# Swapping side chains on a minibinder for adenylate kinase

The target is adenylate kinase from Chloroflexota.

Target sequence: MRIIMLGPPGAGKGTQAMRLAELALVPHVSSGDIFRDNVVRGTELGALAKTYMDKGSLVPDEVTISMVMDRVSREDTMTGYILDGFPRTKTQAISLDSELTKVGSGIDLAVLVDCPQEELFRRLSSRASEEGRVDDNPEVIKQRLQVYELQTLPLIDYYESQGKLKRLNGERDIESVTQDLCALVGV

Starting binder: MNYSELSDEEFATLVKKMAFEKYYIQIPDEQVELVRFILNLDPEDNSEEKVERILKEVYEDMEND

The predicted pose of the binder on its target:
Amino acid sequence: MRIIMLGPPGAGKGTQAMRLAELALVPHVSSGDIFRDNVVRGTELGALAKTYMDKGSLVPDEVTISMVMDRVSREDTMTGYILDGFPRTKTQAISLDSELTKVGSGIDLAVLVDCPQEELFRRLSSRASEEGRVDDNPEVIKQRLQVYELQTLPLIDYYESQGKLKRLNGERDIESVTQDLCALVGV
Amino acid sequence: MNYSELSDEEFATLVKKMAFEKYYIQIPDEQVELVRFILNLDPEDNSEEKVERILKEVYEDMEND
Repeated sequence: MRIIMLGPPGAGKGTQAMRLAELALVPHVSSGDIFRDNVVRGTELGALAKTYMDKGSLVPDEVTISMVMDRVSREDTMTGYILDGFPRTKTQAISLDSELTKVGSGIDLAVLVDCPQEELFRRLSSRASEEGRVDDNPEVIKQRLQVYELQTLPLIDYYESQGKLKRLNGERDIESVTQDLCALVGV
Repeated sequence: MNYSELSDEEFATLVKKMAFEKYYIQIPDEQVELVRFILNLDPEDNSEEKVERILKEVYEDMEND
């Protein structure tokens, strides 16, 4: 089963993505790891991405999507995978779906790990203070949540319009959320 | 270098290059704007080291979202 994990900062999306991947015996596919692997190994796509980044330019979505497609076409993804951190925009989601359709594949579910904003703010404030981060200012936390909302709402609407969106209550303890997630996806 | 005196375009270019050079990451324009916002909250420290620390924390949040 091919699943996309969505969620705001502080909701526990990454934790749940890794736990689901382990329990379902499928790869956890992180866009950041794919990008770094291609660049460090010096693949053709990594070299192309580097030309943009050396100039301080964004890597075109076509390059990023090609890296993702290469990763999700491997033998360890035959039973499925968990995408984490990609797509991050509606445009990327549309392009990913187009590329998957060309190879007779597709995303089965998008899971939104959801949490009330008050709880997200409390979790992010606690983390910032506990870890001594430069971003423990309440205005920074508000800005991070605003950036997420602007970028992610169109993406959520996209998967919801396809009937692929499932909502997961992230306000519970880690184990309870994992059990709900497993039931939701049929693991 | 005093990063607070850079134009938006100059700042974005240098931060994107720094993100790639130091951490092998691509940082979107919206996250570059967040880096600048955080930097401007402390007008007494506009150093490259401060920008690097902010950038690392923004990167870690992108990975853990």

Every structure and binding effect described here is computed, and none is measured.

## D65E

What happens to binding if we go with D65E? Very little, according to the prediction. The binder's last residue touches the target's Pro9 and hydrogen bonds to Lys13 through its own backbone, whether it is Asp or Glu. The longer Glu also forms a salt bridge with the target's Arg144, but a charge pair at a chain end may be too mobile to matter. The starting design remains the incumbent.

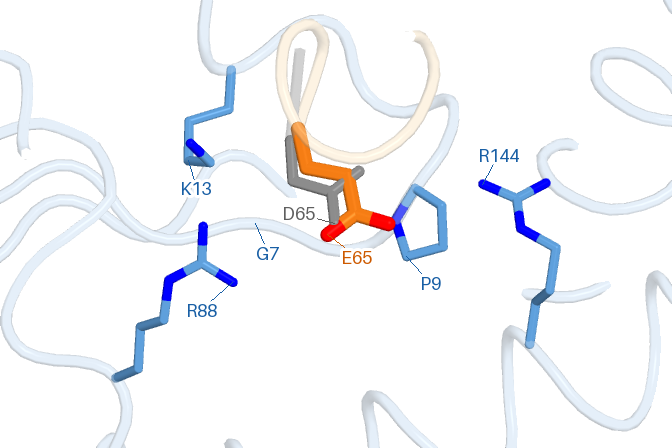
D65E near the target's Pro9, Lys13 and Arg144, with the old side chain in gray, the new one in orange and target residues in blue. Throughout, dashed lines are the polar contacts of just the one model drawn; some don't hold up in repeat predictions, and the text doesn't count them.

## M62K

What should M62K do to target engagement? Probably weaken it. Met62, in the binder's third helix, only grazes the target's Arg88. A lysine could bring unwelcome positive charge near that arginine, but this design's placement is too uncertain to confirm it. Met62 stays.

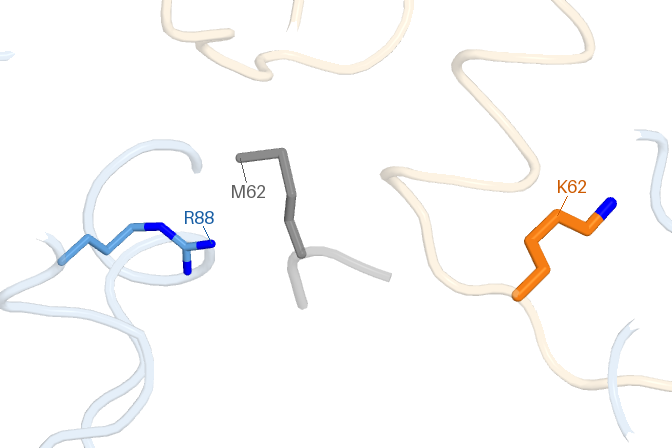
M62K beside the target's Arg88, with the variant laid onto the earlier design's pose.

## K17G

Does the K17G design bind more tightly than the incumbent? No, it is predicted to bind about as tightly. Lys17, in the binder's first helix, lies against the target's Asp54, Lys55 and Gly56. Glycine has no side chain and just brushes Met53, so the lysine's contacts appear dispensable in this design. With nothing gained, Lys17 stays.

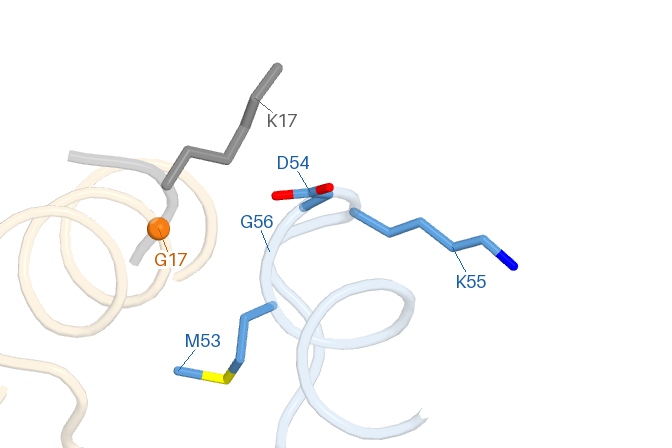
K17G next to the target's Met53, Asp54, Lys55 and Gly56.

## F37I

Is binding tighter, looser or the same with F37I? The same, in the model. Phe37, in the binder's second helix, covers the target's Glu139, Val140 and Gln143, while the smaller isoleucine only skims Gln143. The ring's coverage of this mostly polar patch seems to be worth little. The swap is not kept.

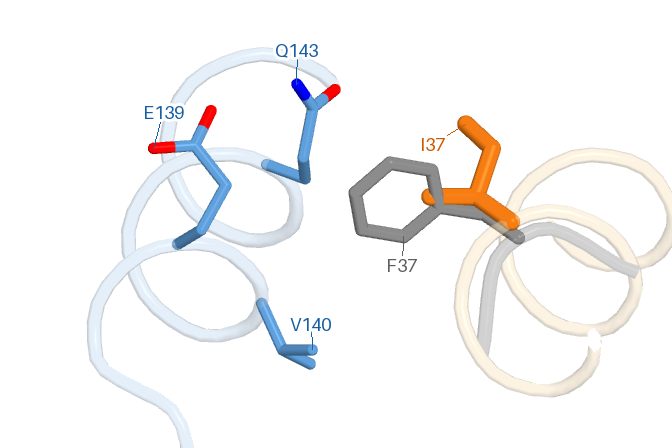
F37I facing the target's Glu139, Val140 and Gln143.

## K50L

Does K50L affect how the binder holds the target? It doesn't appear to, computationally. Leucine at this third-helix position turns a glancing contact with the target's Val134 into real packing, a natural match of nonpolar side chains. However, the binder's Gln26 leaves the target's Leu58, and the binder's Arg53 loses its hydrogen bond to the target's Gly132 backbone. These changes may cancel, and the incumbent stands.

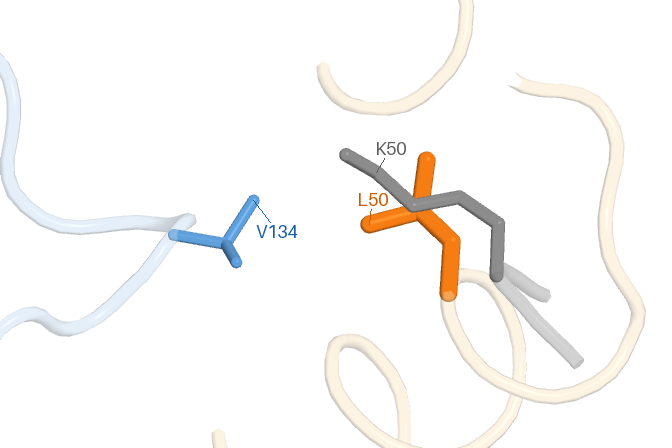
K50L alongside the target's Val134.

## D61P

Is D61P worth making? Not for binding, where no change is expected. Asp61, late in the binder's third helix, forms salt bridges with the target's Arg127, Arg133 and Arg144, and proline keeps no lasting contact. Escaping the like charge of the target's Asp135 may compensate, as may new contacts from the binder's Phe20 to the target's Phe35 and Ala49. Asp61 stays, though its salt bridges look less important than one might guess.

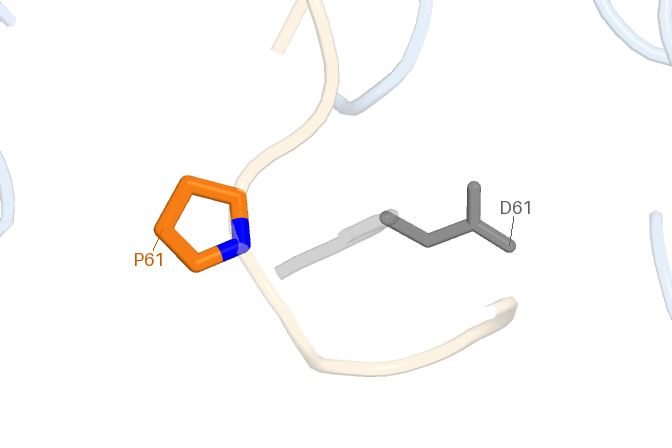
D61P with the old binder laid onto the new pose and no target residue close enough to draw.

## Q31D+I54L

What does Q31D+I54L do to binding? The prediction is roughly unchanged. In the binder's second helix, Gln31 lightly touches the target's Val147 and Gln151, and the shorter Asp falls out of steady contact. In the third helix, Leu54 rests on the target's Val134 just as Ile54 does, as befits such similar side chains. The swaps can't be judged separately, and neither is kept.

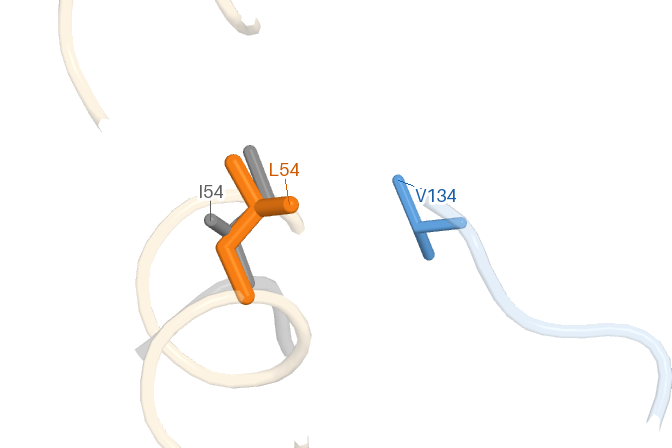
The I54L swap next to the target's Val134.

## K16R

What consequence does K16R have for target engagement? Stronger engagement is predicted. Both Lys and Arg at this first-helix position lie against Gly56 and Leu58 in a target loop. Arginine's broad, flat tip may cover that loop better, although the unchanged partners don't explain the gain. Elsewhere, the binder's Gln26 gains a hydrogen bond to the target's Thr64, while the binder's Lys17 slips off Gly56. This design becomes the incumbent.

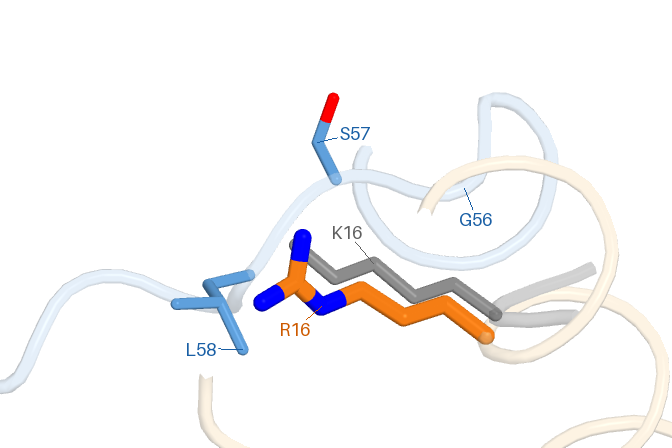
K16R against the target's Gly56, Ser57 and Leu58.

## E60P

Does the E60P design bind more tightly than the incumbent? No, less tightly in the model. Glu60, in the binder's third helix, forms a salt bridge with the target's Arg133, despite sitting near the like-charged Glu131. Proline makes no stable contact. The lost charge pair is a plausible cause, and proline may also disturb the helix, though it is tolerated at neighboring position 61. Glu60 stays.

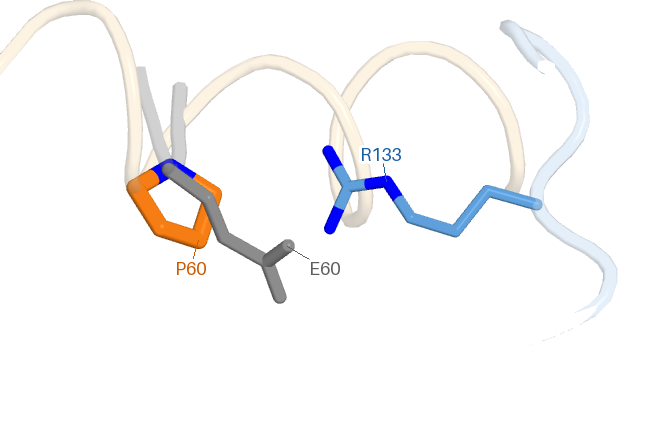
E60P near the target's Arg133.

## F20Y+F37Y

What is the verdict on F20Y+F37Y: tighter, looser or the same? Tighter, by prediction. Phe20, in the binder's first helix, contacts the target's Val39, Lys50 and Met53. Tyr20 keeps Met53 but shifts toward Ser57 and Val59, touching both and hydrogen bonding to their backbone. Tyrosine suits such a site because it offers a ring for packing and a hydroxyl for exposed backbone groups.

Tyr37, in the second helix, retains the target's Gln143 but gives up Glu139 and Val140. Tyr20 looks the likelier source of the gain, but no design separates the swaps. Both go into the new incumbent.

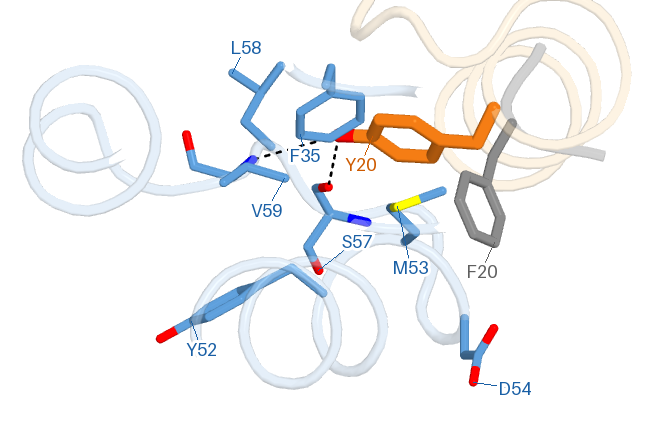
The F20Y swap among target residues including Met53, Ser57 and Val59.

## L41Y

Does L41Y make a difference to binding? The model suggests not. Leu41, in the binder's second helix, scarcely reaches the target's Val140. Tyrosine spreads over Asn137, Glu139 and Val140 and hydrogen bonds to Asn137. Meanwhile, the binder's Asp65 loses a hydrogen bond to the target's Thr15. Extra contact here brings no net benefit, so Leu41 stays.

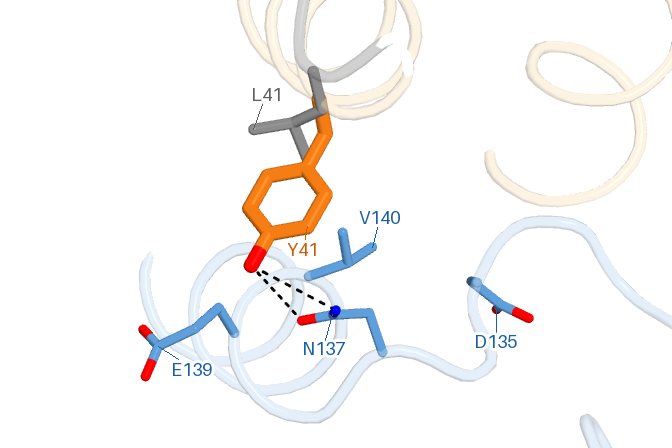
L41Y by the target's Asn137, Glu139 and Val140.

## Y24Q

Is Y24Q worth a try? Probably not, since binding is predicted to fall. Tyr24, in the loop after the binder's first helix, lies across Phe35, Arg36, Val39 and Val40 on a target helix. Glutamine keeps only Arg36, leaving the nonpolar residues behind. The binder's Tyr20 also loses its hydrogen bonds to the target's Ser57 and Val59 backbone, which suggests that Tyr24 helps position it. The incumbent keeps Tyr24.

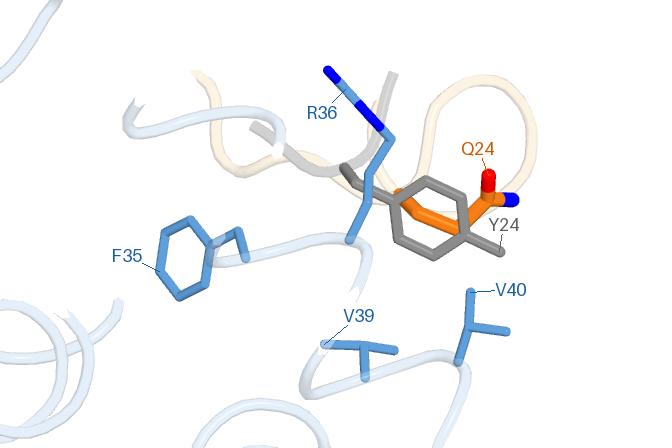
Y24Q opposite the target's Phe35, Arg36, Val39 and Val40.

## E30I+L41M

What happens to binding with E30I+L41M? Nothing much is expected to change. Both positions are in the binder's second helix. Ile30 gives up glutamate's hydrogen bond to the target's Gln151, but still touches it and adds Val147. The flexible Met41 settles against the target's Val140, which leucine only grazes. More nonpolar contact may simply offset the lost hydrogen bond, and neither swap is kept.

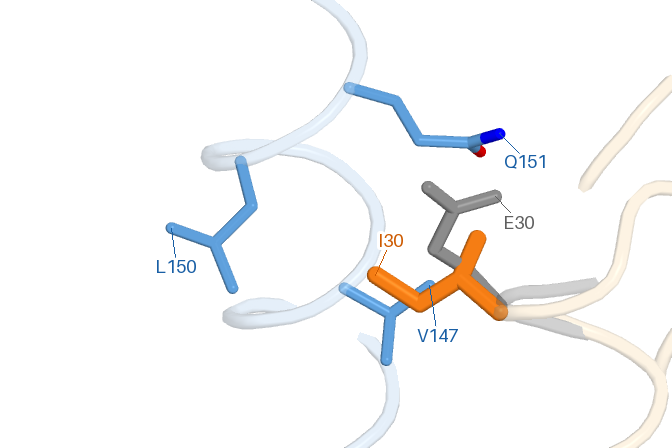
The E30I swap near the target's Val147, Leu150 and Gln151.

## K17S

How should K17S change target engagement? It probably weakens it. The binder's Lys17 rests against the target's Lys55 and Gly56, whereas the short serine only skims the stretch from Met53 to Gly56. Lost packing alone is a poor explanation, because glycine was tolerated here. The incumbent has changed since then, which may matter, but the contacts don't settle it. Lys17 stays.

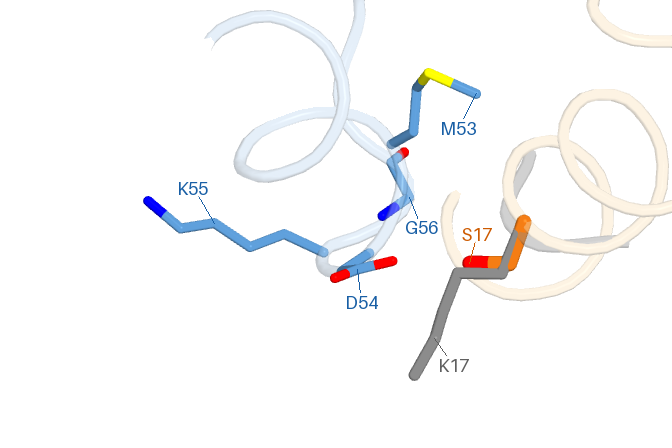
K17S beside the target's Met53, Asp54, Lys55 and Gly56.

## R16K

Does the R16K design hold the target more tightly than the incumbent? No, it is predicted to bind far less tightly. Restoring lysine in the first helix keeps contact with the target's Leu58 but loses Gly56. The binder's Gln26 also leaves Leu58, and its Leu34 leaves the target's Gln143. Both side chains are positive, so the preference for arginine, now seen in both directions, probably reflects its shape or hydrogen-bonding ability. Arg16 stays.

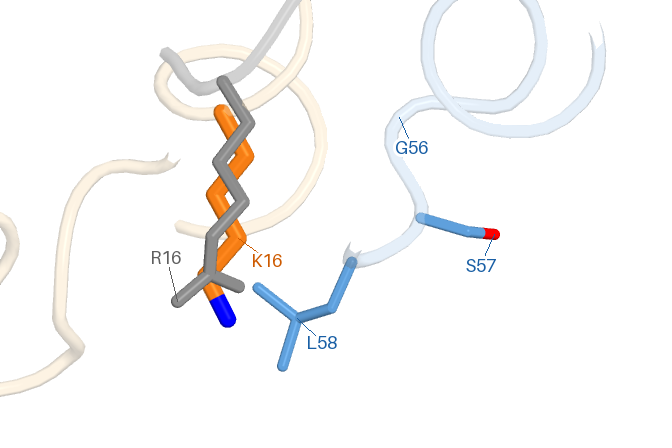
R16K at the target's Gly56, Ser57 and Leu58.

## P28F

Does P28F give tighter, looser or the same binding? Tighter, in the model. Pro28, in the loop before the binder's second helix, only just reaches the target's Gln151. Phenylalanine extends to Leu58, Arg88 and Thr89, and the binder's Gln26 backbone gains a hydrogen bond to Arg88. An aromatic ring can pair well with both leucine and arginine, so it plausibly fills space that proline leaves open. This design becomes the incumbent.

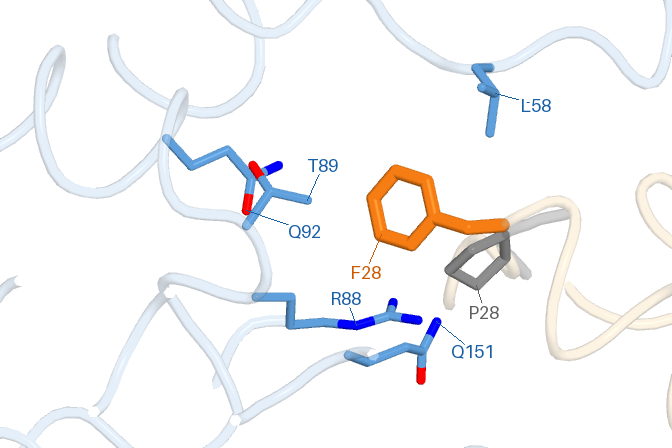
P28F with the target's Leu58, Arg88, Thr89 and Gln151.

## What this target wants from a binder

The best design carries K16R+F20Y+P28F+F37Y. It is predicted to bind far better than the starting design, and its interface is modelled with confidence.

Final binder: MNYSELSDEEFATLVRKMAYEKYYIQIFDEQVELVRYILNLDPEDNSEEKVERILKEVYEDMEND

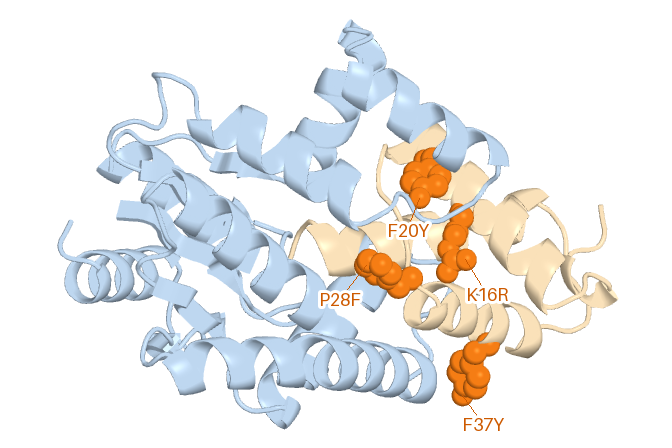
The final complex, with the target in pale blue, the binder in pale orange and side chains that differ from the start as orange spheres.

Above all, the predictions favor a close fit around the target's Gly56 to Val59 loop. On the binder, that means arginine at 16 against Gly56 and Leu58, and an aromatic ring at 28 between Leu58, Arg88 and Thr89. Tyrosine at 20 hydrogen bonds to the loop's backbone, as does Gln26, though Tyr20's benefit is only seen together with Tyr37. Next door, the predictions favor tyrosine at 24 over the target's nonpolar Phe35 and Val39.

On the third helix, the binder's Glu60 is worth keeping opposite the target's Arg133, while Asp61 appears more replaceable. The swaps tried at binder positions 30, 31, 41, 50, 54 and 65 bring no predicted gain, even when they add contacts.

The models argue against lysine at 16, serine at 17, glutamine at 24, proline at 60 and, with less structural certainty, lysine at 62.